# Designing a minibinder for a bacterial HIRAN domain-containing protein

Target sequence: MSHEIIPVSPELLALIGTEGINALGLPKREIFLLDIVVAGTSFCPIVQELYPTLLPDTVLRMVRQPPNEHDENAIAIYYEEHRIGYVPQELNLVISRLMDAGKEFYARVVQVKKIHEWVRISAKLFMIE

Starting binder: MSKEKREILAHYFEPIYYMAKKYFKNGNEEDARRFLKSMISDDEDIEEFIEVIKEDIEREANQ

Backbone model:
Amino acid sequence: MSHEIIPVSPELLALIGTEGINALGLPKREIFLLDIVVAGTSFCPIVQELYPTLLPDTVLRMVRQPPNEHDENAIAIYYEEHRIGYVPQELNLVISRLMDAGKEFYARVVQVKKIHEWVRISAKLFMIE
Amino acid sequence: MSKEKREILAHYFEPIYYMAKKYFKNGNEEDARRFLKSMISDDEDIEEFIEVIKEDIEREANQ
């Protein structure tokens, strides 16, 4: 039995066309950008206590920092209220400028591995459109 | 181990990852291994660094 194609009314097409698919209340899109290793975890002592709770897919906040003498484009990474490190300096120019322009970003944990006393946290960065 | 000693060791080990990674990215695996052996006494820690560094380089090359 073949499926009949049901035509969409001109009025519905006009409504969708003027407001787009988002007029239907659909959620915002997440755009994967790249994988990183969170920098500077060694300077965030709370990481030694927190790292067992950073399971895969744990959501991390990306927080644009005021310019400082070390990195004018600094982007801190937080788990809840705790800073756990930074986006690597060599990767943060474009992202920081997009954040300064109002784009929203977040990260998700990929893997946490403690090598001796260094906590290595790998993560995926996402932009919200 | 005290909190202070743990922090000192974390500060010691984190930069080693980046220095060794530079050697591997330049194709200097023998130099990278020599560097790691000069900084780290435990062979299991050395191999763990090599493993994660090679994984990270491969992933970055595919982005």
């Amino acid at each position: 039995m073949s499926h009949e194609i049901i035509p969409v009314s001109p009025e519905l097409l006009a409504l969708i066309g003027t407001e787009g698919i988002n007029a239907l209340g659909l959620p915002k899109r997440e755009i994967f950008l790249l994988d990183i290793v969170v920098a500077g975890t060694s300077f965030c002592p709370i990481v030694q206590e927190l790292y067992p709770t950073l399971l895969p897919d744990t959501v991390l906040r990306m927080v644009r920092q005021p310019p400082n003498e070390h990195d004018e484009n600094a982007i801190a990474i937080y788990y809840e209220e705790h800073r756990i490190g930074y986006v690597p300096q060599e990767l943060n120019l474009v992202i920081s400028r997009l954040m300064d322009a109002g784009k929203e970003f977040y990260a998700r944990v990929v893997q946490v591995k403690k090598i001796h006393e260094w906590v290595r946290i790998s993560a995926k960065l996402f932009m919200i459109e | 181990m005290s909190k202070e000693k743990r922090e000192i060791l974390a500060h010691y080990f984190e930069p080693i990852y980046y220095m060794a990674k530079k050697y591997f990215k330049n194709g200097n695996e023998e130099d990278a291994r020599r560097f790691l052996k000069s900084m780290i006494s435990d062979d299991e820690d050395i191999e763990e660094f090599i493993e994660v560094i090679k994984e990270d380089i491969e992933r970055e090359a595919n982005q």

Every structure and binding outcome described here comes from computation rather than measurement.

## The contacts around target Glu117 and Lys113

Round 1 changes binder Arg6 to Lys. The arginine, in helix 1, rests against target Gln48 and forms a salt bridge with Glu117, though it also lies near the like-charged Lys114. The variant is predicted to bind far worse, and the starting design remains the current lead. No reliable bound arrangement emerges, and since lysine keeps the positive charge, the contacts offer no clear explanation.

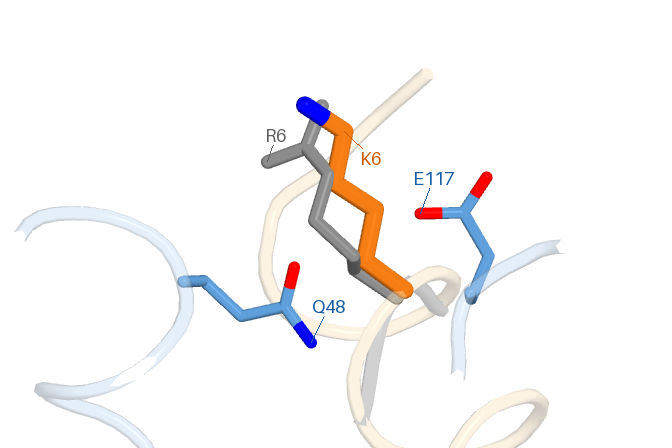
Binder Arg6 to Lys beside target Gln48 and Glu117, with the old side chain in gray, the new one in orange and target residues in blue. These views use one predicted model apiece and draw its polar contacts as dashes; the text goes by what most predictions agree on, which may be fewer bonds.

Round 2 makes two edits in binder helix 1, Leu9 to Phe and Phe13 to Tyr. Both original residues touch target His116, and the leucine also meets Glu117. Computed binding goes down sharply, leaving no convincing complex. Both side chains grow, so crowding is plausible, but their effects cannot be separated here.

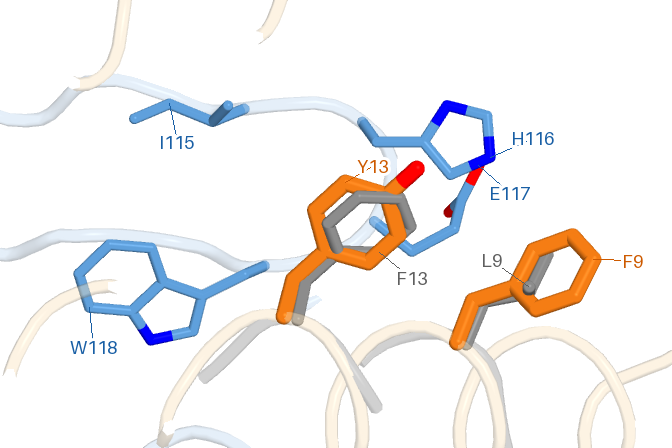
Binder Leu9 to Phe and Phe13 to Tyr, with target Ile115, His116, Glu117 and Trp118.

Round 3 moves to binder helix 3 and changes Glu51 to His. The glutamate makes a salt bridge with target Lys113. This design comes out behind in the prediction. The histidine finds no lasting contact, probably because a mostly neutral ring cannot replace the attraction between an acid and a lysine.

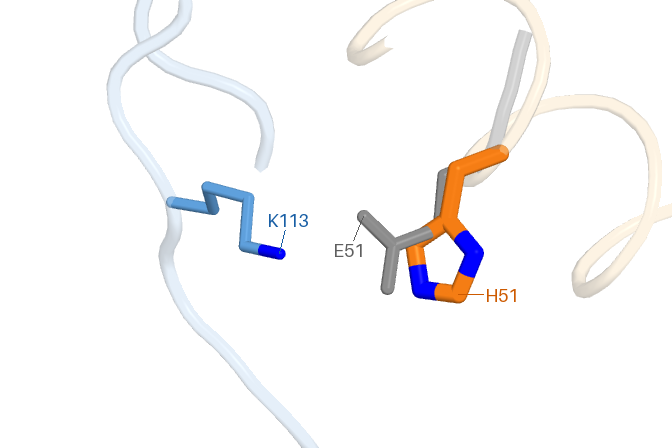
Binder Glu51 to His near target Lys113.

Round 4 changes binder Leu9 to Met, at the helix 1 position lying against target His116 and Glu117. Computed binding goes up, and this becomes the current lead. Methionine touches the same residues, so its flexible, unbranched chain may simply settle against them more comfortably.

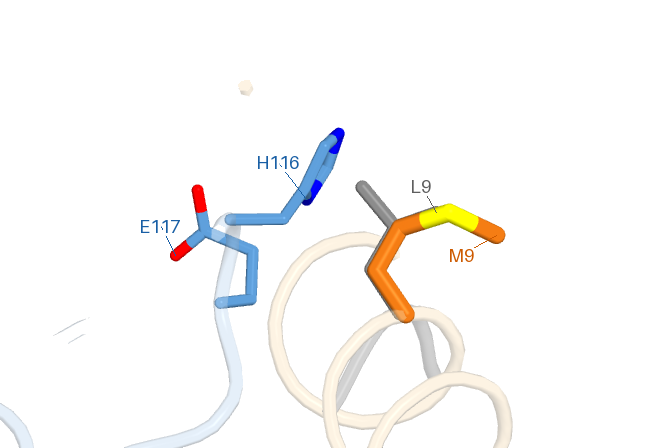
Binder Leu9 to Met beside target His116 and Glu117.

## Helix 1 and the surface around target Ser42 and Trp118

In round 5 the edit is binder Tyr18 to Lys. The tyrosine, farther along helix 1, only grazes target Val37, Val38 and Ala39. The variant falls far behind in the prediction and cannot be placed on the target with confidence. A charge may be unwelcome beside those nonpolar residues, or the ring may help support the binder's own fold.

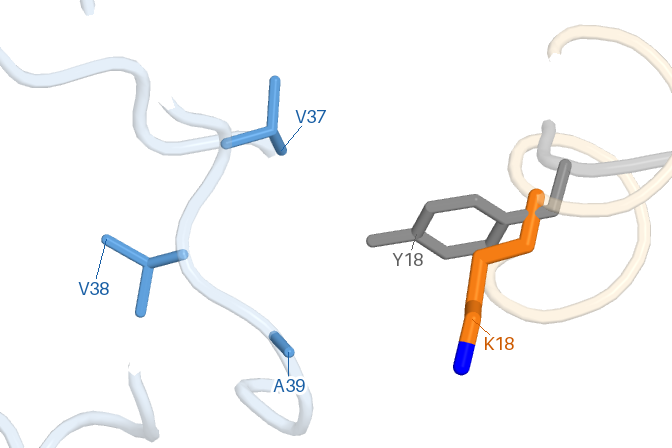
Binder Tyr18 to Lys near target Val37, Val38 and Ala39.

Round 6 combines binder Glu14 to Asp with Glu48 to Arg. Glu14, in helix 1, hydrogen bonds to the target backbone at Gly40 and Ser42 and to the Ser42 side chain, while leaning on Trp118. Binder Glu48, in helix 3, touches target Ile115. The pair is predicted to bind far worse, with no dependable bound structure. Aspartate is one carbon shorter and might not reach those hydrogen bonds, although the arginine could share the blame.

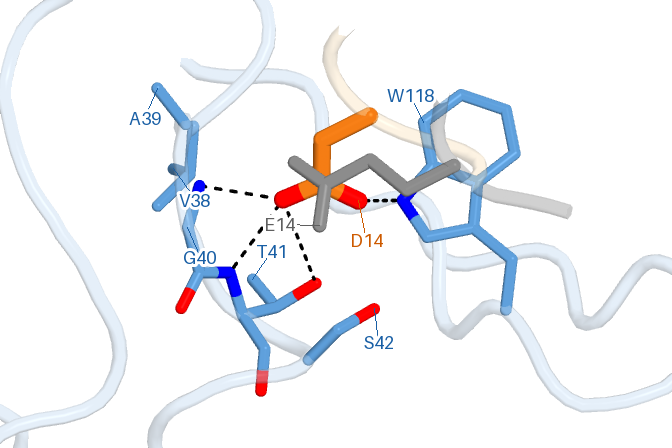
Binder Glu14 to Asp, with target Gly40, Thr41, Ser42 and Trp118.

Round 7 changes binder Phe13 to Leu, replacing the ring that sits against target His116. Computed binding drops steeply, and the binder's placement becomes uncertain. Leucine is still hydrophobic, which suggests that this site depends on the size or flat shape of phenylalanine as well.

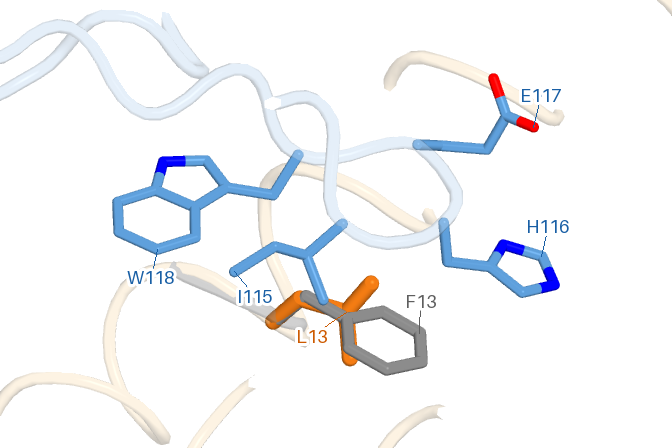
Binder Phe13 to Leu among target Ile115, His116, Glu117 and Trp118.

Round 8 changes binder Ala10 to Gln. The alanine's small side chain nestles against target Ser42 and Glu117. The design is predicted to bind much worse, and no trustworthy complex results. There is probably too little room for glutamine, which could push helix 1 away from its other partners.

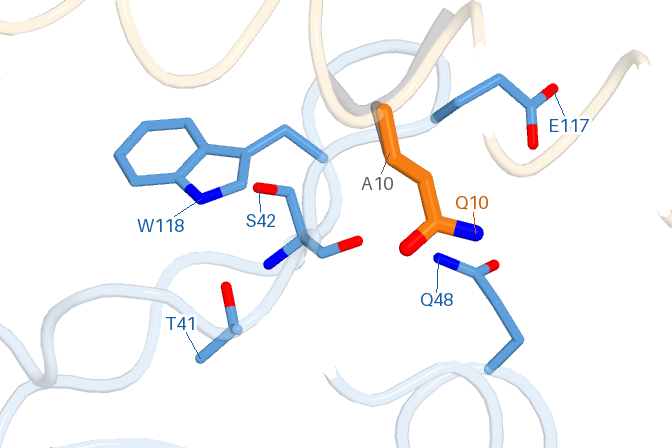
Binder Ala10 to Gln, with target Thr41, Ser42, Gln48, Glu117 and Trp118.

Round 9 changes binder Phe49 to Ile in helix 3, where the ring lies against target Ile115 and Trp118. It comes out far behind in the prediction, so the current lead still carries only Met9 as a change. The isoleucine keeps its contact with target Ile115 but loses Trp118. Its branch close to the backbone may give it the wrong shape to span both.

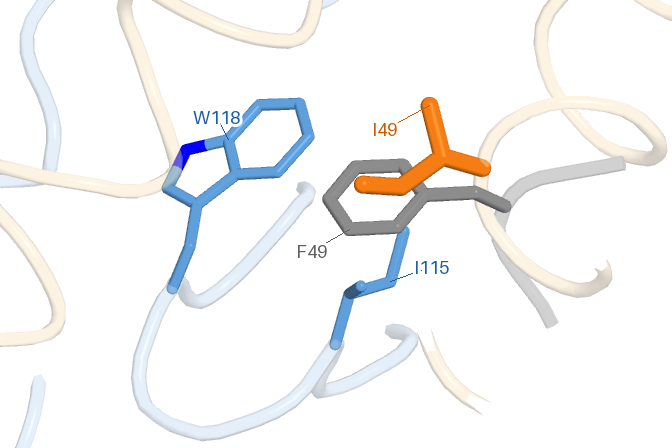
Binder Phe49 to Ile beside target Ile115 and Trp118.

Round 10 applies binder Arg6 to Lys with Met9 in place. As before, the arginine touches target Gln48, pairs with Glu117 and sits near Lys114. The variant is predicted to bind better and becomes the current lead. Lys6 rests on target Glu117 without the salt bridge, the Gln48 contact or the close approach to Lys114. Less charge repulsion may help, but that alone cannot explain the opposite result in round 1. The two backgrounds differ only at binder position 9, about one helical turn away, so the edit's effect appears to depend on that neighbor.

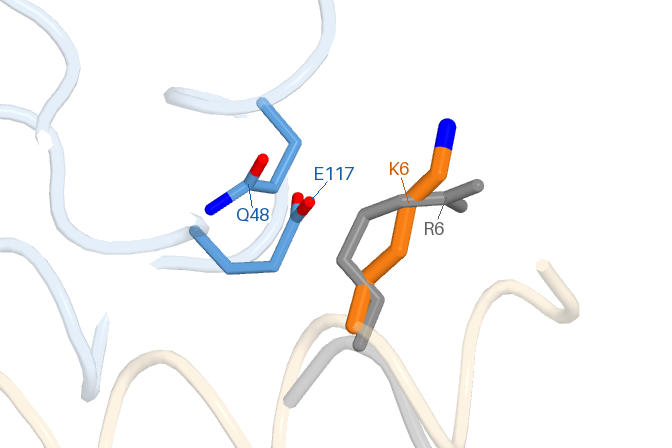
Binder Arg6 to Lys, with target Gln48 and Glu117.

Round 11 changes binder Glu14 to Lys, reversing the charge of the residue that hydrogen bonds to target Gly40 and Ser42. Computed binding goes down by a wide margin, and no well-defined complex is found. A carboxylate accepts hydrogen bonds from backbone amides and hydroxyls, whereas lysine's charged tip only donates them, so the network is probably lost.

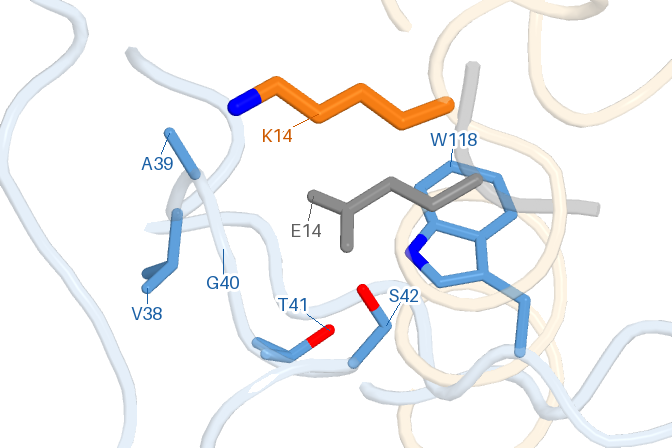
Binder Glu14 to Lys, laid onto the earlier design's pose, near target Gly40, Ser42 and Trp118.

Round 12 pairs binder His11 to Arg with Phe49 to Leu. The histidine, in helix 1, touches target Ser42 and Phe43 and hydrogen bonds to the Ser42 backbone, while the phenylalanine spans target Ile115 and Trp118. Together the edits come out ahead in the prediction, and both join the current lead. Each new residue preserves its predecessor's contacts. Unlike the isoleucine of round 9, leucine still reaches target Trp118, which may be why it is tolerated. Which edit supplies the gain is unknown.

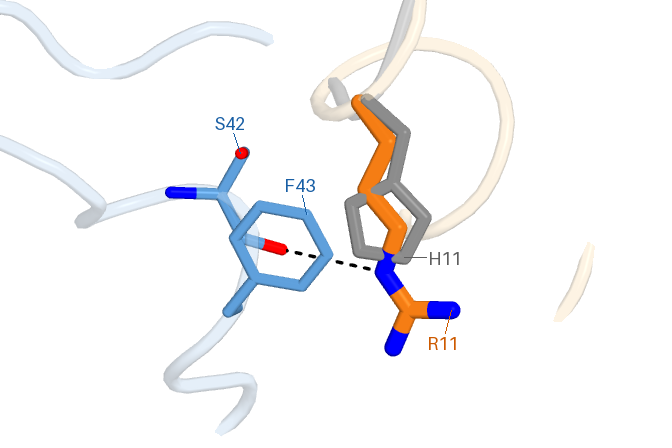
Binder His11 to Arg beside target Ser42 and Phe43.

## In and around the target's Lys114 to Trp118 stretch

Round 13 makes binder edits Phe13 to Tyr and Asp42 to Asn. The phenylalanine touches target His116, while the aspartate lies in a binder loop with no regular partner on the target. The design is predicted to bind far worse and has no reliable docked position. The added hydroxyl at the interface is one possible cause, and the loop's lost charge is another.

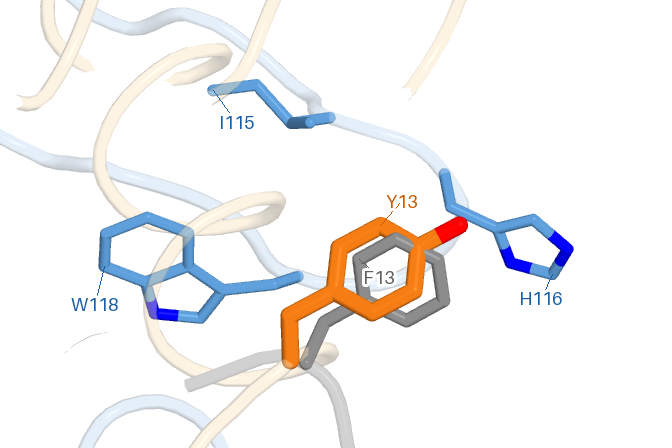
Binder Phe13 to Tyr, superimposed on the earlier design's pose, with target Ile115, His116 and Trp118.

Round 14 couples binder Phe13 to Tyr with Ile46 to Val. The ring again starts against target His116, and the isoleucine, in helix 3, makes no consistent target contact. Computed binding falls sharply, with no credible complex to inspect. Valine might loosen the binder's internal packing, but the tyrosine shared with rounds 2 and 13 is the stronger suspect.

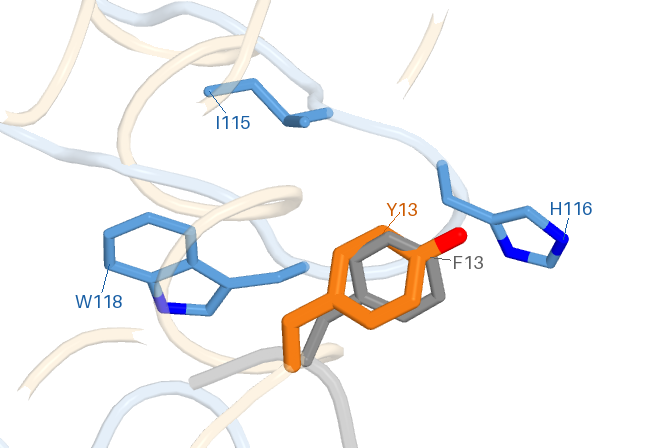
Binder Phe13 to Tyr, placed on the earlier design's pose, beside target Ile115, His116 and Trp118.

Round 15 changes binder Glu48 to Arg on its own. In the current lead, this glutamate just brushes target Lys114 and Ile115. The variant is predicted to bind worse, even though the arginine gains a hydrogen bond to the backbone of target Lys114. Bringing a positive charge toward the target's Lys113 and Lys114 may cost more than that bond returns.

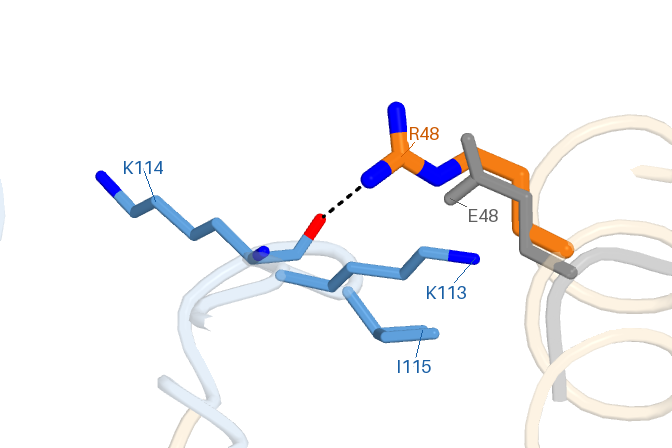
Binder Glu48 to Arg near target Lys113, Lys114 and Ile115.

Round 16 makes the single edit binder Phe13 to Tyr, adding a hydroxyl to the ring beside target His116. It comes out far behind in the prediction. Tyrosine touches target Ile115 and Trp118 as well as His116, but binder Glu14 loses its packing against target Ser42. The hydroxyl may shift helix 1 enough to disturb a more valuable contact. This edit could therefore account for the losses in all the pairs that include it.

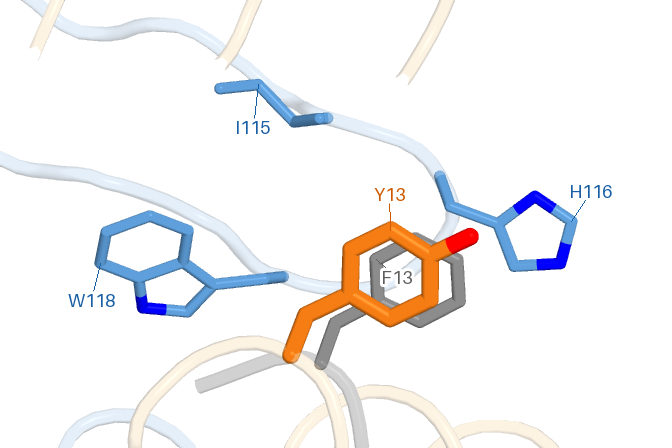
Binder Phe13 to Tyr among target Ile115, His116 and Trp118.

Round 17 changes binder Tyr12 to Leu, at a helix 1 position with no persistent target contact. Computed binding goes down steeply, and the current lead stands. Leucine does not engage the target either, so the contacts do not explain the loss. The tyrosine may help hold the binder's helices in place.

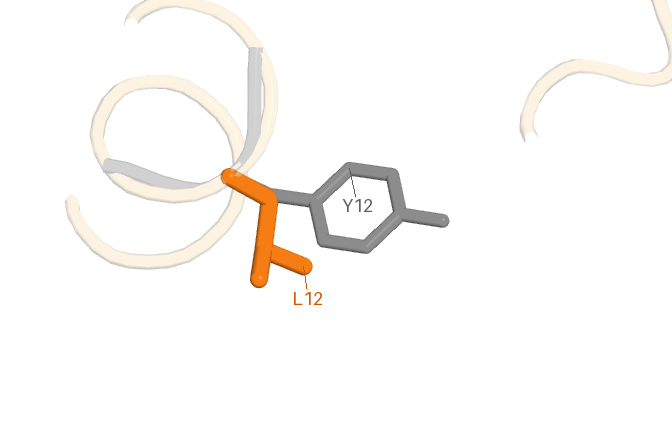
Binder Tyr12 to Leu, with no target residue close enough to be drawn.

## What the target wants from a binder

The best design is the one from round 12, carrying Arg6 to Lys, Leu9 to Met, His11 to Arg and Phe49 to Leu. It is predicted to bind far better than the start, and its interface is modelled with confidence.

Final binder: MSKEKKEIMARYFEPIYYMAKKYFKNGNEEDARRFLKSMISDDEDIEELIEVIKEDIEREANQ

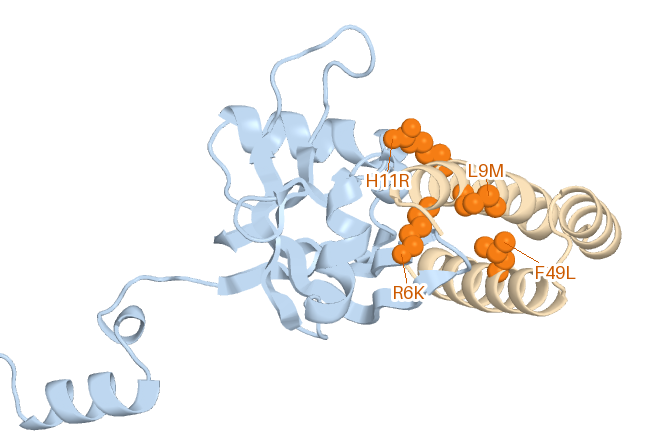
The whole final complex, with the target in pale blue, the binder in pale orange and the side chains that differ from the start as orange spheres.

The predictions favor a closely fitted helix 1. At its center are a small Ala10, a Phe13 ring against target His116, and Glu14, which hydrogen bonds to the target backbone from Gly40 to Ser42. Beside target Glu117, they favor a flexible methionine at binder position 9, and lysine at position 6 once that methionine is present. Binder position 11 reaches the backbone of target Ser42 with either histidine or arginine.

On helix 3, the predictions favor a hydrophobic residue at position 49 that touches both target Ile115 and Trp118, and an acid at position 51 to pair with target Lys113. Binder Asp56 forms a similar bridge to target Arg120, and binder Tyr17 and Val52 add packing, although no round tests these positions.

The predictions disfavor glutamine at binder position 10, leucine or tyrosine at 13, isoleucine at 49, and positive charge at 14, 18 or 48. They also favor keeping binder Tyr12 and Tyr18, which appear to matter despite having little or no direct contact with the target.